The target is a membrane-associated, eicosanoid/glutathione metabolism (MAPEG) protein from Penicillium.

Target sequence: MSALLTTLGLRAAPGQVAANHASALLVVNWFFAYILTSPRGAKIRLGLDHNVNPREDLTTYGEAAVQSGKITRRALDQLKRQTSAHANVQEGFTLFVAAILVSLYAGLPNETINTIGVWYSVSRVAYHLFYVKIETHSLSFLRSAAWWSGNISCLYALVQASKKL

Starting minibinder sequence: SLQATLALDQGLARILRTFISMVEKEIRETDSPGEIALLKGLLFMLQLMLAVLENEIRETKKKIKAAQ

The two are predicted to dock like this:
């Protein structure tokens, strides 16, 4: 009946304990933060990946490519947003790691840990999509809302863990 | 290319619609108020993601049509 909730470990099957997905959630979020959101592939497709001076890919080389007509301004701006979002997701992964590990150490229920992990994961995917795809200034609050939704799930975990430590 | 971008975004949109459908089904089949609230929160986030992606798809289609 509730196959999705049981599969994700948000609910235990009757008479059973929910699976612990902490390690899988950490691996998936690591892969998202370091691999899937990386701008490296987009830089290569646009001809901007310069190993010698990678810090200049989006400034010096990107501006030259726009001025010569090799890429559009919109493509460069989107790549800049992707690069910033990637850096933020990488930096934010530390809070998630801490939240999961402390929750495990404190002995929080598997359902709680899985719920936090799923909520965080969806929030970070939304954050990245909103940051990269939204060009309208009036909608920029959506990326902040998604970002803090993920942070709040981690802080919730840490608060719950503190009650048991 | 515009065609590659469109194909990727359409694929992602199909994946999102599948997840949304799965979550909607679970909401109808679940009796717990707490679980319903969780599922509705996830649904809202997924629907926002789809709305943003569908707007991007529409804009990409306009660019392809304008190039014809």
């Amino acid at each position: 009946m509730s196959a999705l909730l049981t599969t994700l470990g948000l609910r235990a099957a009757p008479g059973q304990v929910a699976a612990n997905h902490a390690s899988a959630l950490l691996v998936v979020n690591w892969f998202f933060a370091y691999i899937l959101t990386s701008p490296r592939g987009a830089k290569i497709r646009l001809g901007l990946d310069h190993n010698v001076n990678p810090r200049e890919d989006l400034t010096t080389y990107g501006e030259a490519a726009v001025q010569s007509g090799k890429i559009t301004r919109r493509a460069l701006d989107q790549l800049k947003r992707q690069t910033s979002a990637h850096a933020n997701v990488q930096e934010g992964f530390t809070l998630f790691v801490a939240a999961i590990l402390v929750s495990l150490y404190a002995g929080l229920p598997n359902e709680t840990i899985n719920t936090i992990g799923v909520w965080y994961s969806v929030s970070r995917v939304a954050y990245h999509l909103f940051y990269v795809k939204i060009e309208t200034h009036s909608l920029s609050f959506l990326r902040s809302a998604a970002w803090w939704s993920g942070n709040i799930s981690c802080l919730y975990a840490l608060v719950q863990a503190s009650k048991k430590l | 290319s515009l065609q590659a971008t469109l194909a990727l975004d359409q694929g992602l949109a199909r994946i999102l619609r599948t997840f949304i459908s799965m979550v909607e089904k679970e909401i109808r089949e679940t009796d717990s108020p707490g679980e319903i609230a969780l599922l509705k929160g996830l649904l809202f986030m997924l629907q926002l993601m789809l709305a943003v992606l569908e707007n991007e798809i529409r804009e990409t289609k306009k660019k392809i049509k304008a190039a014809q």

All structures and binding effects described here are computed predictions, not measurements.

## Phenylalanine at 35

What happens with E to F at position 35, in the binder's second helix?

The design is predicted to bind worse than the start, which remains the running best. Binder E35 rests against target L5 and forms a salt bridge with target R11. Phenylalanine cannot pair with that charge, a likely cause of the setback, though the variant's placement is too uncertain to show new contacts.

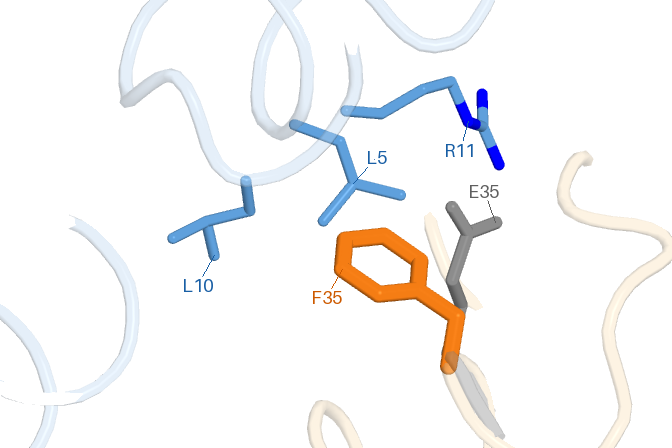
E to F at position 35, overlaid on the earlier pose, with the old side chain gray, the new one orange and target L5, L10 and R11 blue. These views use one predicted model apiece and draw its polar contacts as dashes; the discussion ignores those that don't recur across predictions.

## Lysine at 56

How does the charge reversal E to K at position 56, in the second helix, fare?

It scores far below the running best. Binder E56 lies against target K133, with the negative target E135 nearby. Lysine might suit E135, but repulsion from K133 may outweigh that. No reliable bound arrangement emerges to confirm this.

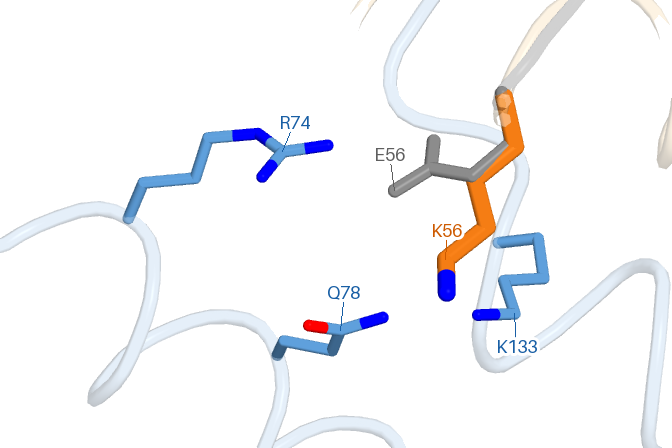
E to K at position 56, overlaid on the earlier pose, with target R74, Q78 and K133.

## Tyrosine at 30

What does T to Y at position 30, in the loop between the helices, do?

It is predicted to impair binding severely. Binder T30 only grazes target S2, L5 and R11, and the tyrosine variant cannot be placed with confidence. Perhaps there is too little room here for a large ring.

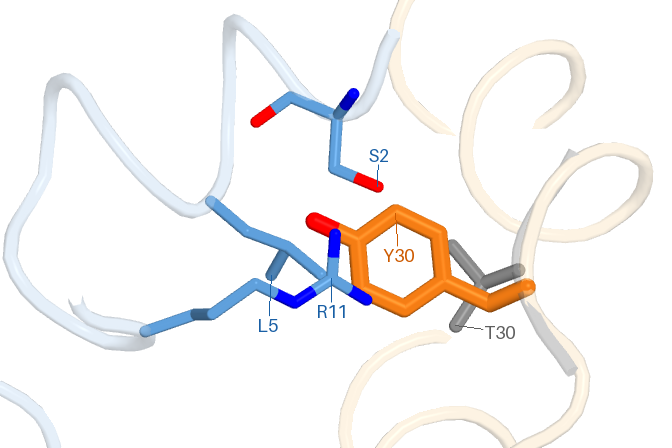
T to Y at position 30, overlaid on the earlier pose, with target S2, L5 and R11.

## Glutamine at 23

What follows from V to Q at position 23, in the first helix?

The design is predicted to bind much more weakly. Binder V23 makes only glancing contact with target L4, and the variant's binding mode is uncertain, so contacts explain little. A longer, polar side chain may disturb the binder's own packing.

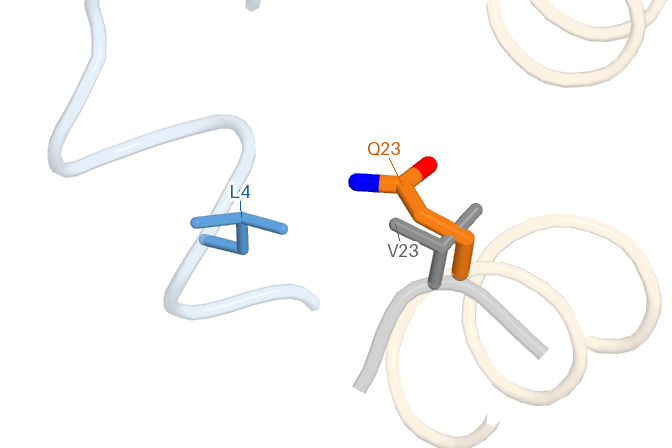
V to Q at position 23, with target L4.

## Glutamate at 63

How does the charge reversal K to E at position 63, late in the second helix, fare?

It scores far above the start and becomes the running best. Binder K63 sits near target R74, positive beside positive, whereas E63 lies against that arginine and forms a salt bridge. Relief of the repulsion plausibly explains the gain, which comes even though binder L42 loses contact with target W119.

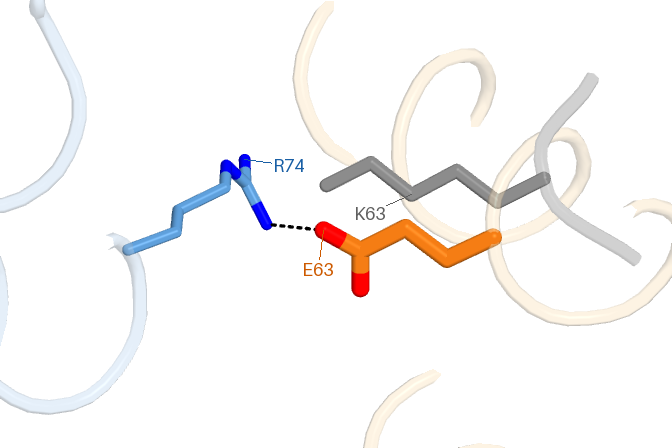
K to E at position 63, with target R74.

## Phenylalanine at 49

What about M to F at position 49, midway along the second helix?

This mutation is predicted to weaken binding greatly. Binder M49 nestles among target V125, A126, L129 and F130, while the variant has no dependable placement. Both side chains are hydrophobic, so shape is the likelier issue: flexible methionine may fit where a rigid ring cannot.

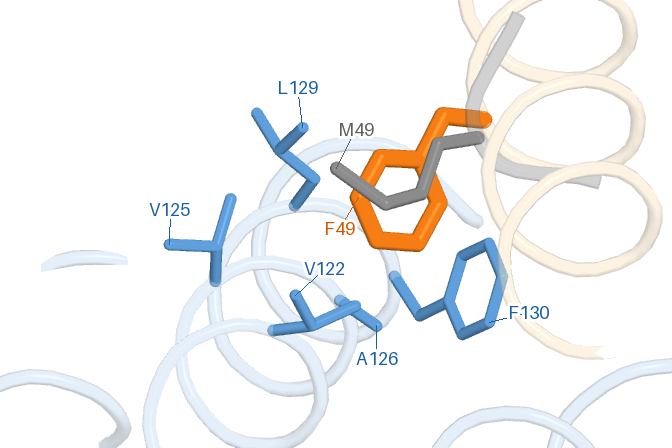
M to F at position 49, with target V122, V125, A126, L129 and F130.

## Glutamine at 26

What is the effect of E to Q at position 26, in the first helix?

Predicted binding is about the same, and E26 stays. Binder E26 touches target S2, L4 and L5, hydrogen bonding to S2 and the L5 backbone. Q26 gives up S2 but still touches L4 and L5 and bonds to both their backbones. Hydrogen bonding therefore seems to matter more here than charge.

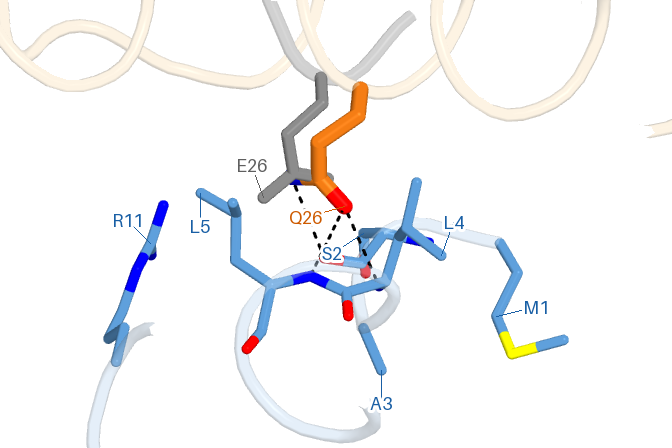
E to Q at position 26, with target M1 through L5 and R11.

## Leucine at 22

How does M to L at position 22, in the first helix, compare?

It scores about level with the running best and is not kept. Binder M22 leans on target L4, which L22 hardly reaches, while binder V52 gains contact with target K133. Either the lost packing is minor or the changes offset each other.

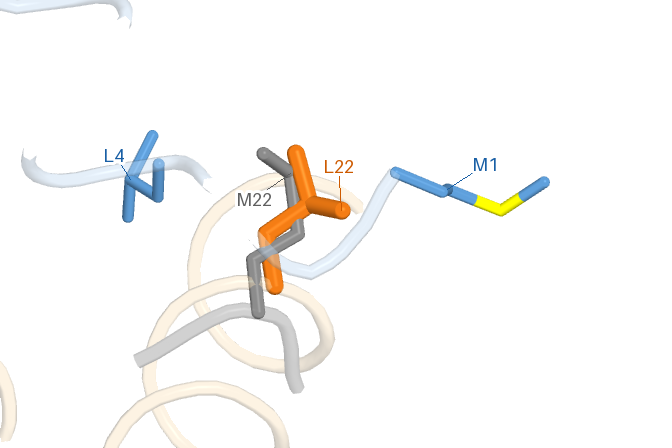
M to L at position 22, with target M1 and L4.

## Glutamine at 63

What happens with E to Q at position 63, in the second helix?

The design is predicted to bind about as well, and E63 stays. The salt bridge to target R74 disappears, and binder Q63 only brushes that residue. This suggests that the earlier gain comes mostly from removing lysine's positive charge.

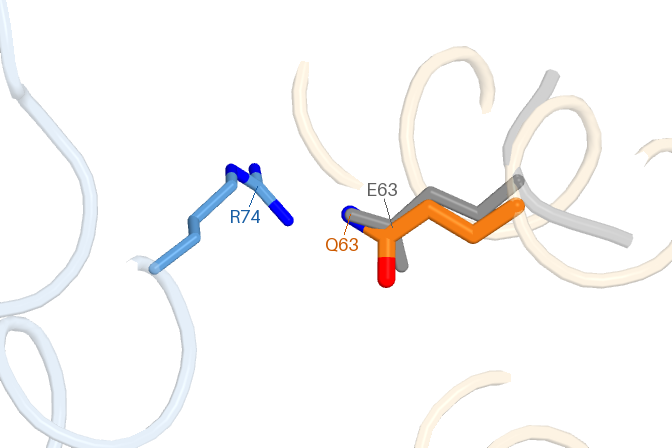
E to Q at position 63, with target R74.

## Glutamate at 25

What does the charge reversal K to E at position 25, in the first helix, do?

It leaves predicted binding essentially unchanged and is not adopted. Neither side chain makes lasting contact with the target, which probably explains why the sign of the charge matters little here.

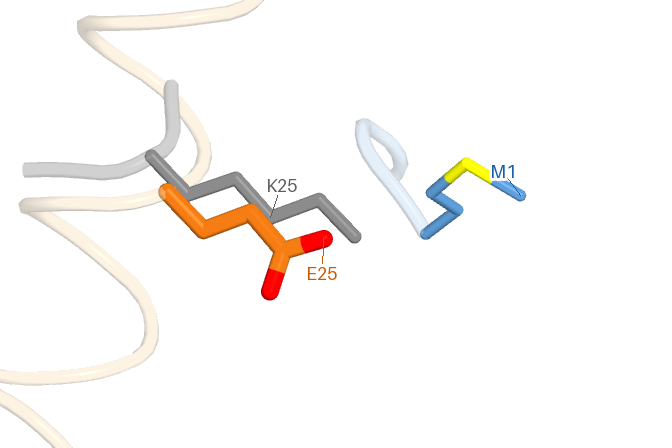
K to E at position 25, with target M1.

## Tyrosine at 53

How does L to Y at position 53, in the second helix, turn out?

It is predicted to impair binding. Binder L53 skims target L129, and Y53 presses against it. Elsewhere, binder V52 gains contact with target L129 and K133, while binder E26 gains a hydrogen bond to the target A3 backbone but stops packing against target L5. These changes, mostly additions, do not clearly explain the decline.

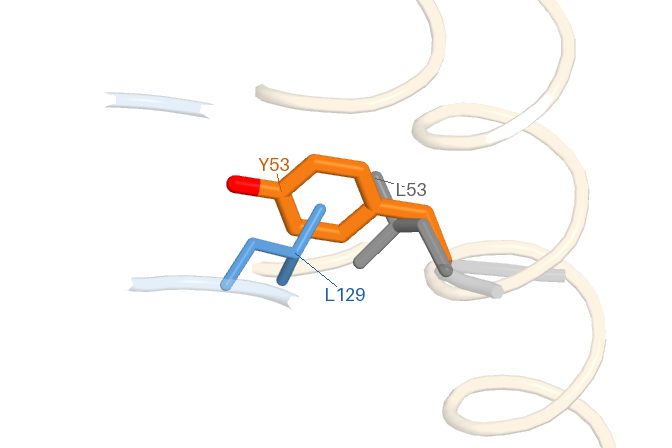
L to Y at position 53, with target L129.

## Tyrosine at 45

What comes of M to Y at position 45, in the second helix?

The design scores on a par with the running best, so M45 remains. Methionine contacts target W119, V122 and S123. Tyrosine keeps these, reaches target A126 and hydrogen bonds to target S123 and S149, while binder L48 gains target L142. The ring appears to fit, but its new bonds may only repay the cost of taking polar groups out of water.

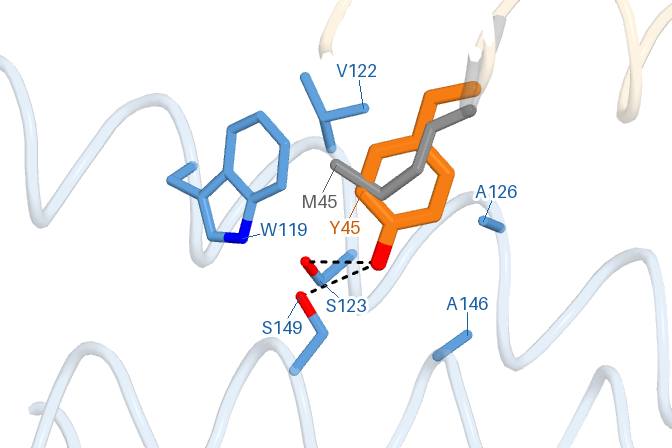
M to Y at position 45, with target W119, V122, S123, A126 and S149.

## Threonine at 42

What is the effect of L to T at position 42, in the second helix?

The design is predicted to bind more weakly. Binder L42 sits against target V122, whereas T42 loses that contact and only grazes target W119. Among other shifts, binder L38 loses its packing against W119. Threonine is probably too short and polar for this hydrophobic surface.

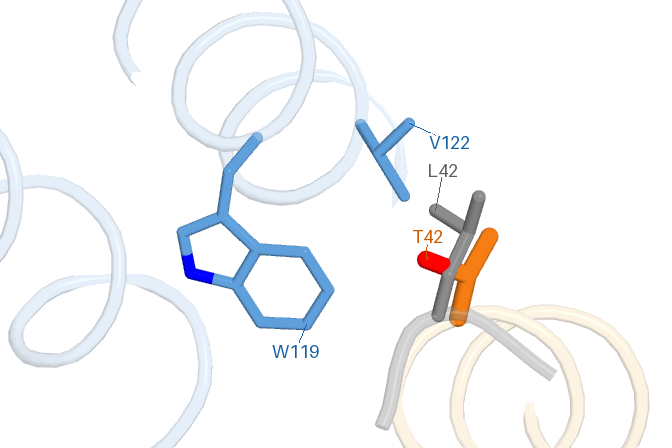
L to T at position 42, with target W119 and V122.

## Tryptophan at 39

How does L to W at position 39, in the second helix, compare?

It scores far below the running best. Binder L39 contacts target L5, and W39 spreads across target L4, L5 and L10, but binder E35 loses its own contact with L5. The bulky ring may crowd this part of the interface despite touching more of it.

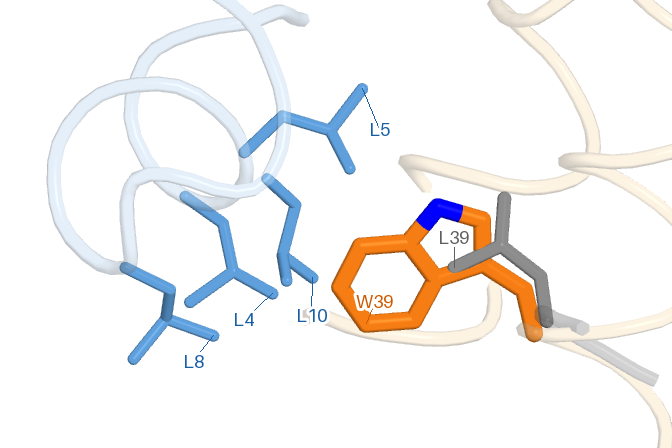
L to W at position 39, with target L4, L5, L8 and L10.

## Isoleucine at 26

What follows from E to I at position 26, in the first helix?

The mutation is predicted to weaken binding sharply. Binder I26 still touches target S2, L4 and L5, but its side chain cannot hydrogen bond, and binder E35 and L39 both lose contact with L5. Since glutamine is tolerated, polar bonds from this position probably hold the target's N-terminal segment in place.

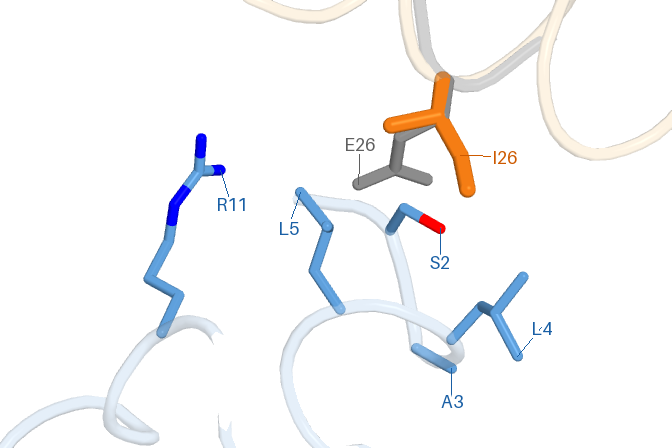
E to I at position 26, with target S2 through L5 and R11.

## Tyrosine at 38

What does L to Y at position 38, in the second helix, do?

It is predicted to improve binding, and Y38 joins E63 in the running best. Binder L38 contacts target T115 and W119. Y38 keeps both, hydrogen bonds to their backbones and reaches target L10, while binder L42 regains W119. Tyrosine's broad ring and polar tip seem well matched to this site.

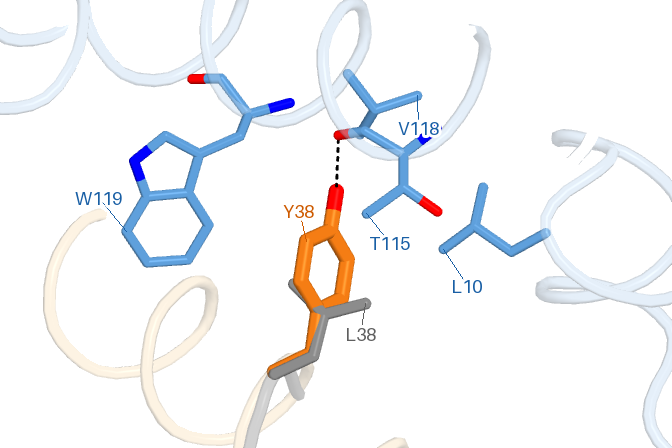
L to Y at position 38, with target L10, T115, V118 and W119.

## Aspartate at 26

How does E to D at position 26, in the first helix, turn out?

It scores about even with the running best and is not carried forward. Compared with binder E26, the shorter D26 stops packing against target L5 but extends its backbone hydrogen bonding from L5 to target A3 and L4 as well. Binder V23 and T30 gain contact with target L4 and L5, respectively. Again, bonding to the backbone appears to be what matters.

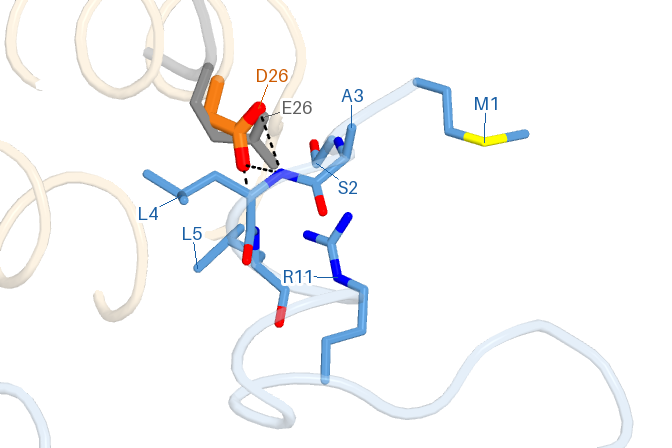
E to D at position 26, with target M1 through L5 and R11.

## Glutamine at 48

What about L to Q at position 48, in the second helix?

The design is predicted to bind much as before, and L48 stays. Both side chains lie against target F130, suggesting that this contact does not require a fully hydrophobic partner.

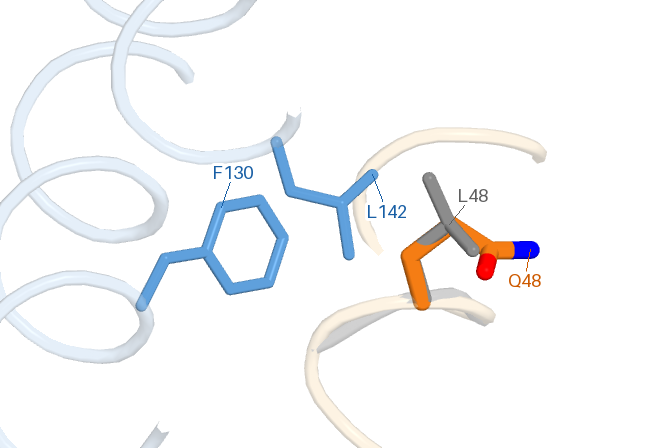
L to Q at position 48, with target F130 and L142.

## The overall best

Which design scores highest?

It carries K to E at position 63 and L to Y at position 38. It is predicted to bind far more tightly than the start, and its interface is modelled with confidence.

Final sequence: SLQATLALDQGLARILRTFISMVEKEIRETDSPGEIAYLKGLLFMLQLMLAVLENEIRETKKEIKAAQ

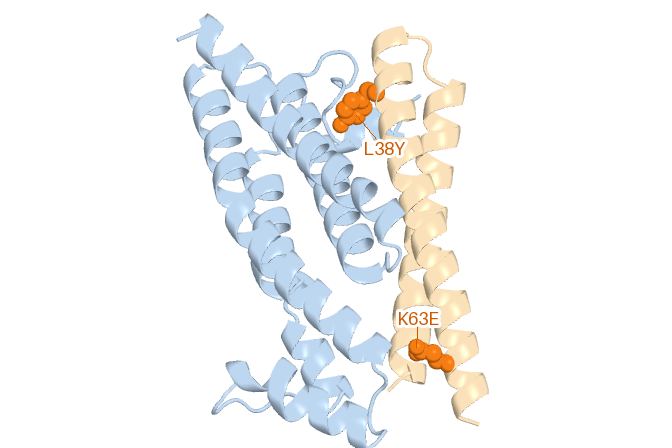
The final complex, with the target pale blue, the binder pale orange and the mutated binder residues Y38 and E63 as orange spheres.

What does this target want from a binder?

The predictions favor a closely fitted, mostly hydrophobic helix face along the target stretch from T115 to F130. On the binder, that means tyrosine at 38, leucine at 42 and flexible methionine at 49. Position 45 accepts methionine or tyrosine, and 48 accepts leucine or glutamine.

At the target's N-terminal end, they favor a side chain at binder position 26 that can hydrogen bond to the backbone, whether glutamate, glutamine or aspartate. They also favor binder L39 against target L5 and binder E35 opposite target R11. Near the target's positive R74 and K133, they favor glutamate at binder position 56, which forms salt bridges to both in the final model, and glutamate or glutamine at 63. Binder D9 also pairs with K133, though no design tests it.

The predictions disfavor lysine at binder positions 56 and 63, isoleucine at 26, and the polar replacements glutamine at 23 and threonine at 42. They also disfavor the aromatic rings tried at 30, 35, 39, 49 and 53, even where a ring adds contacts.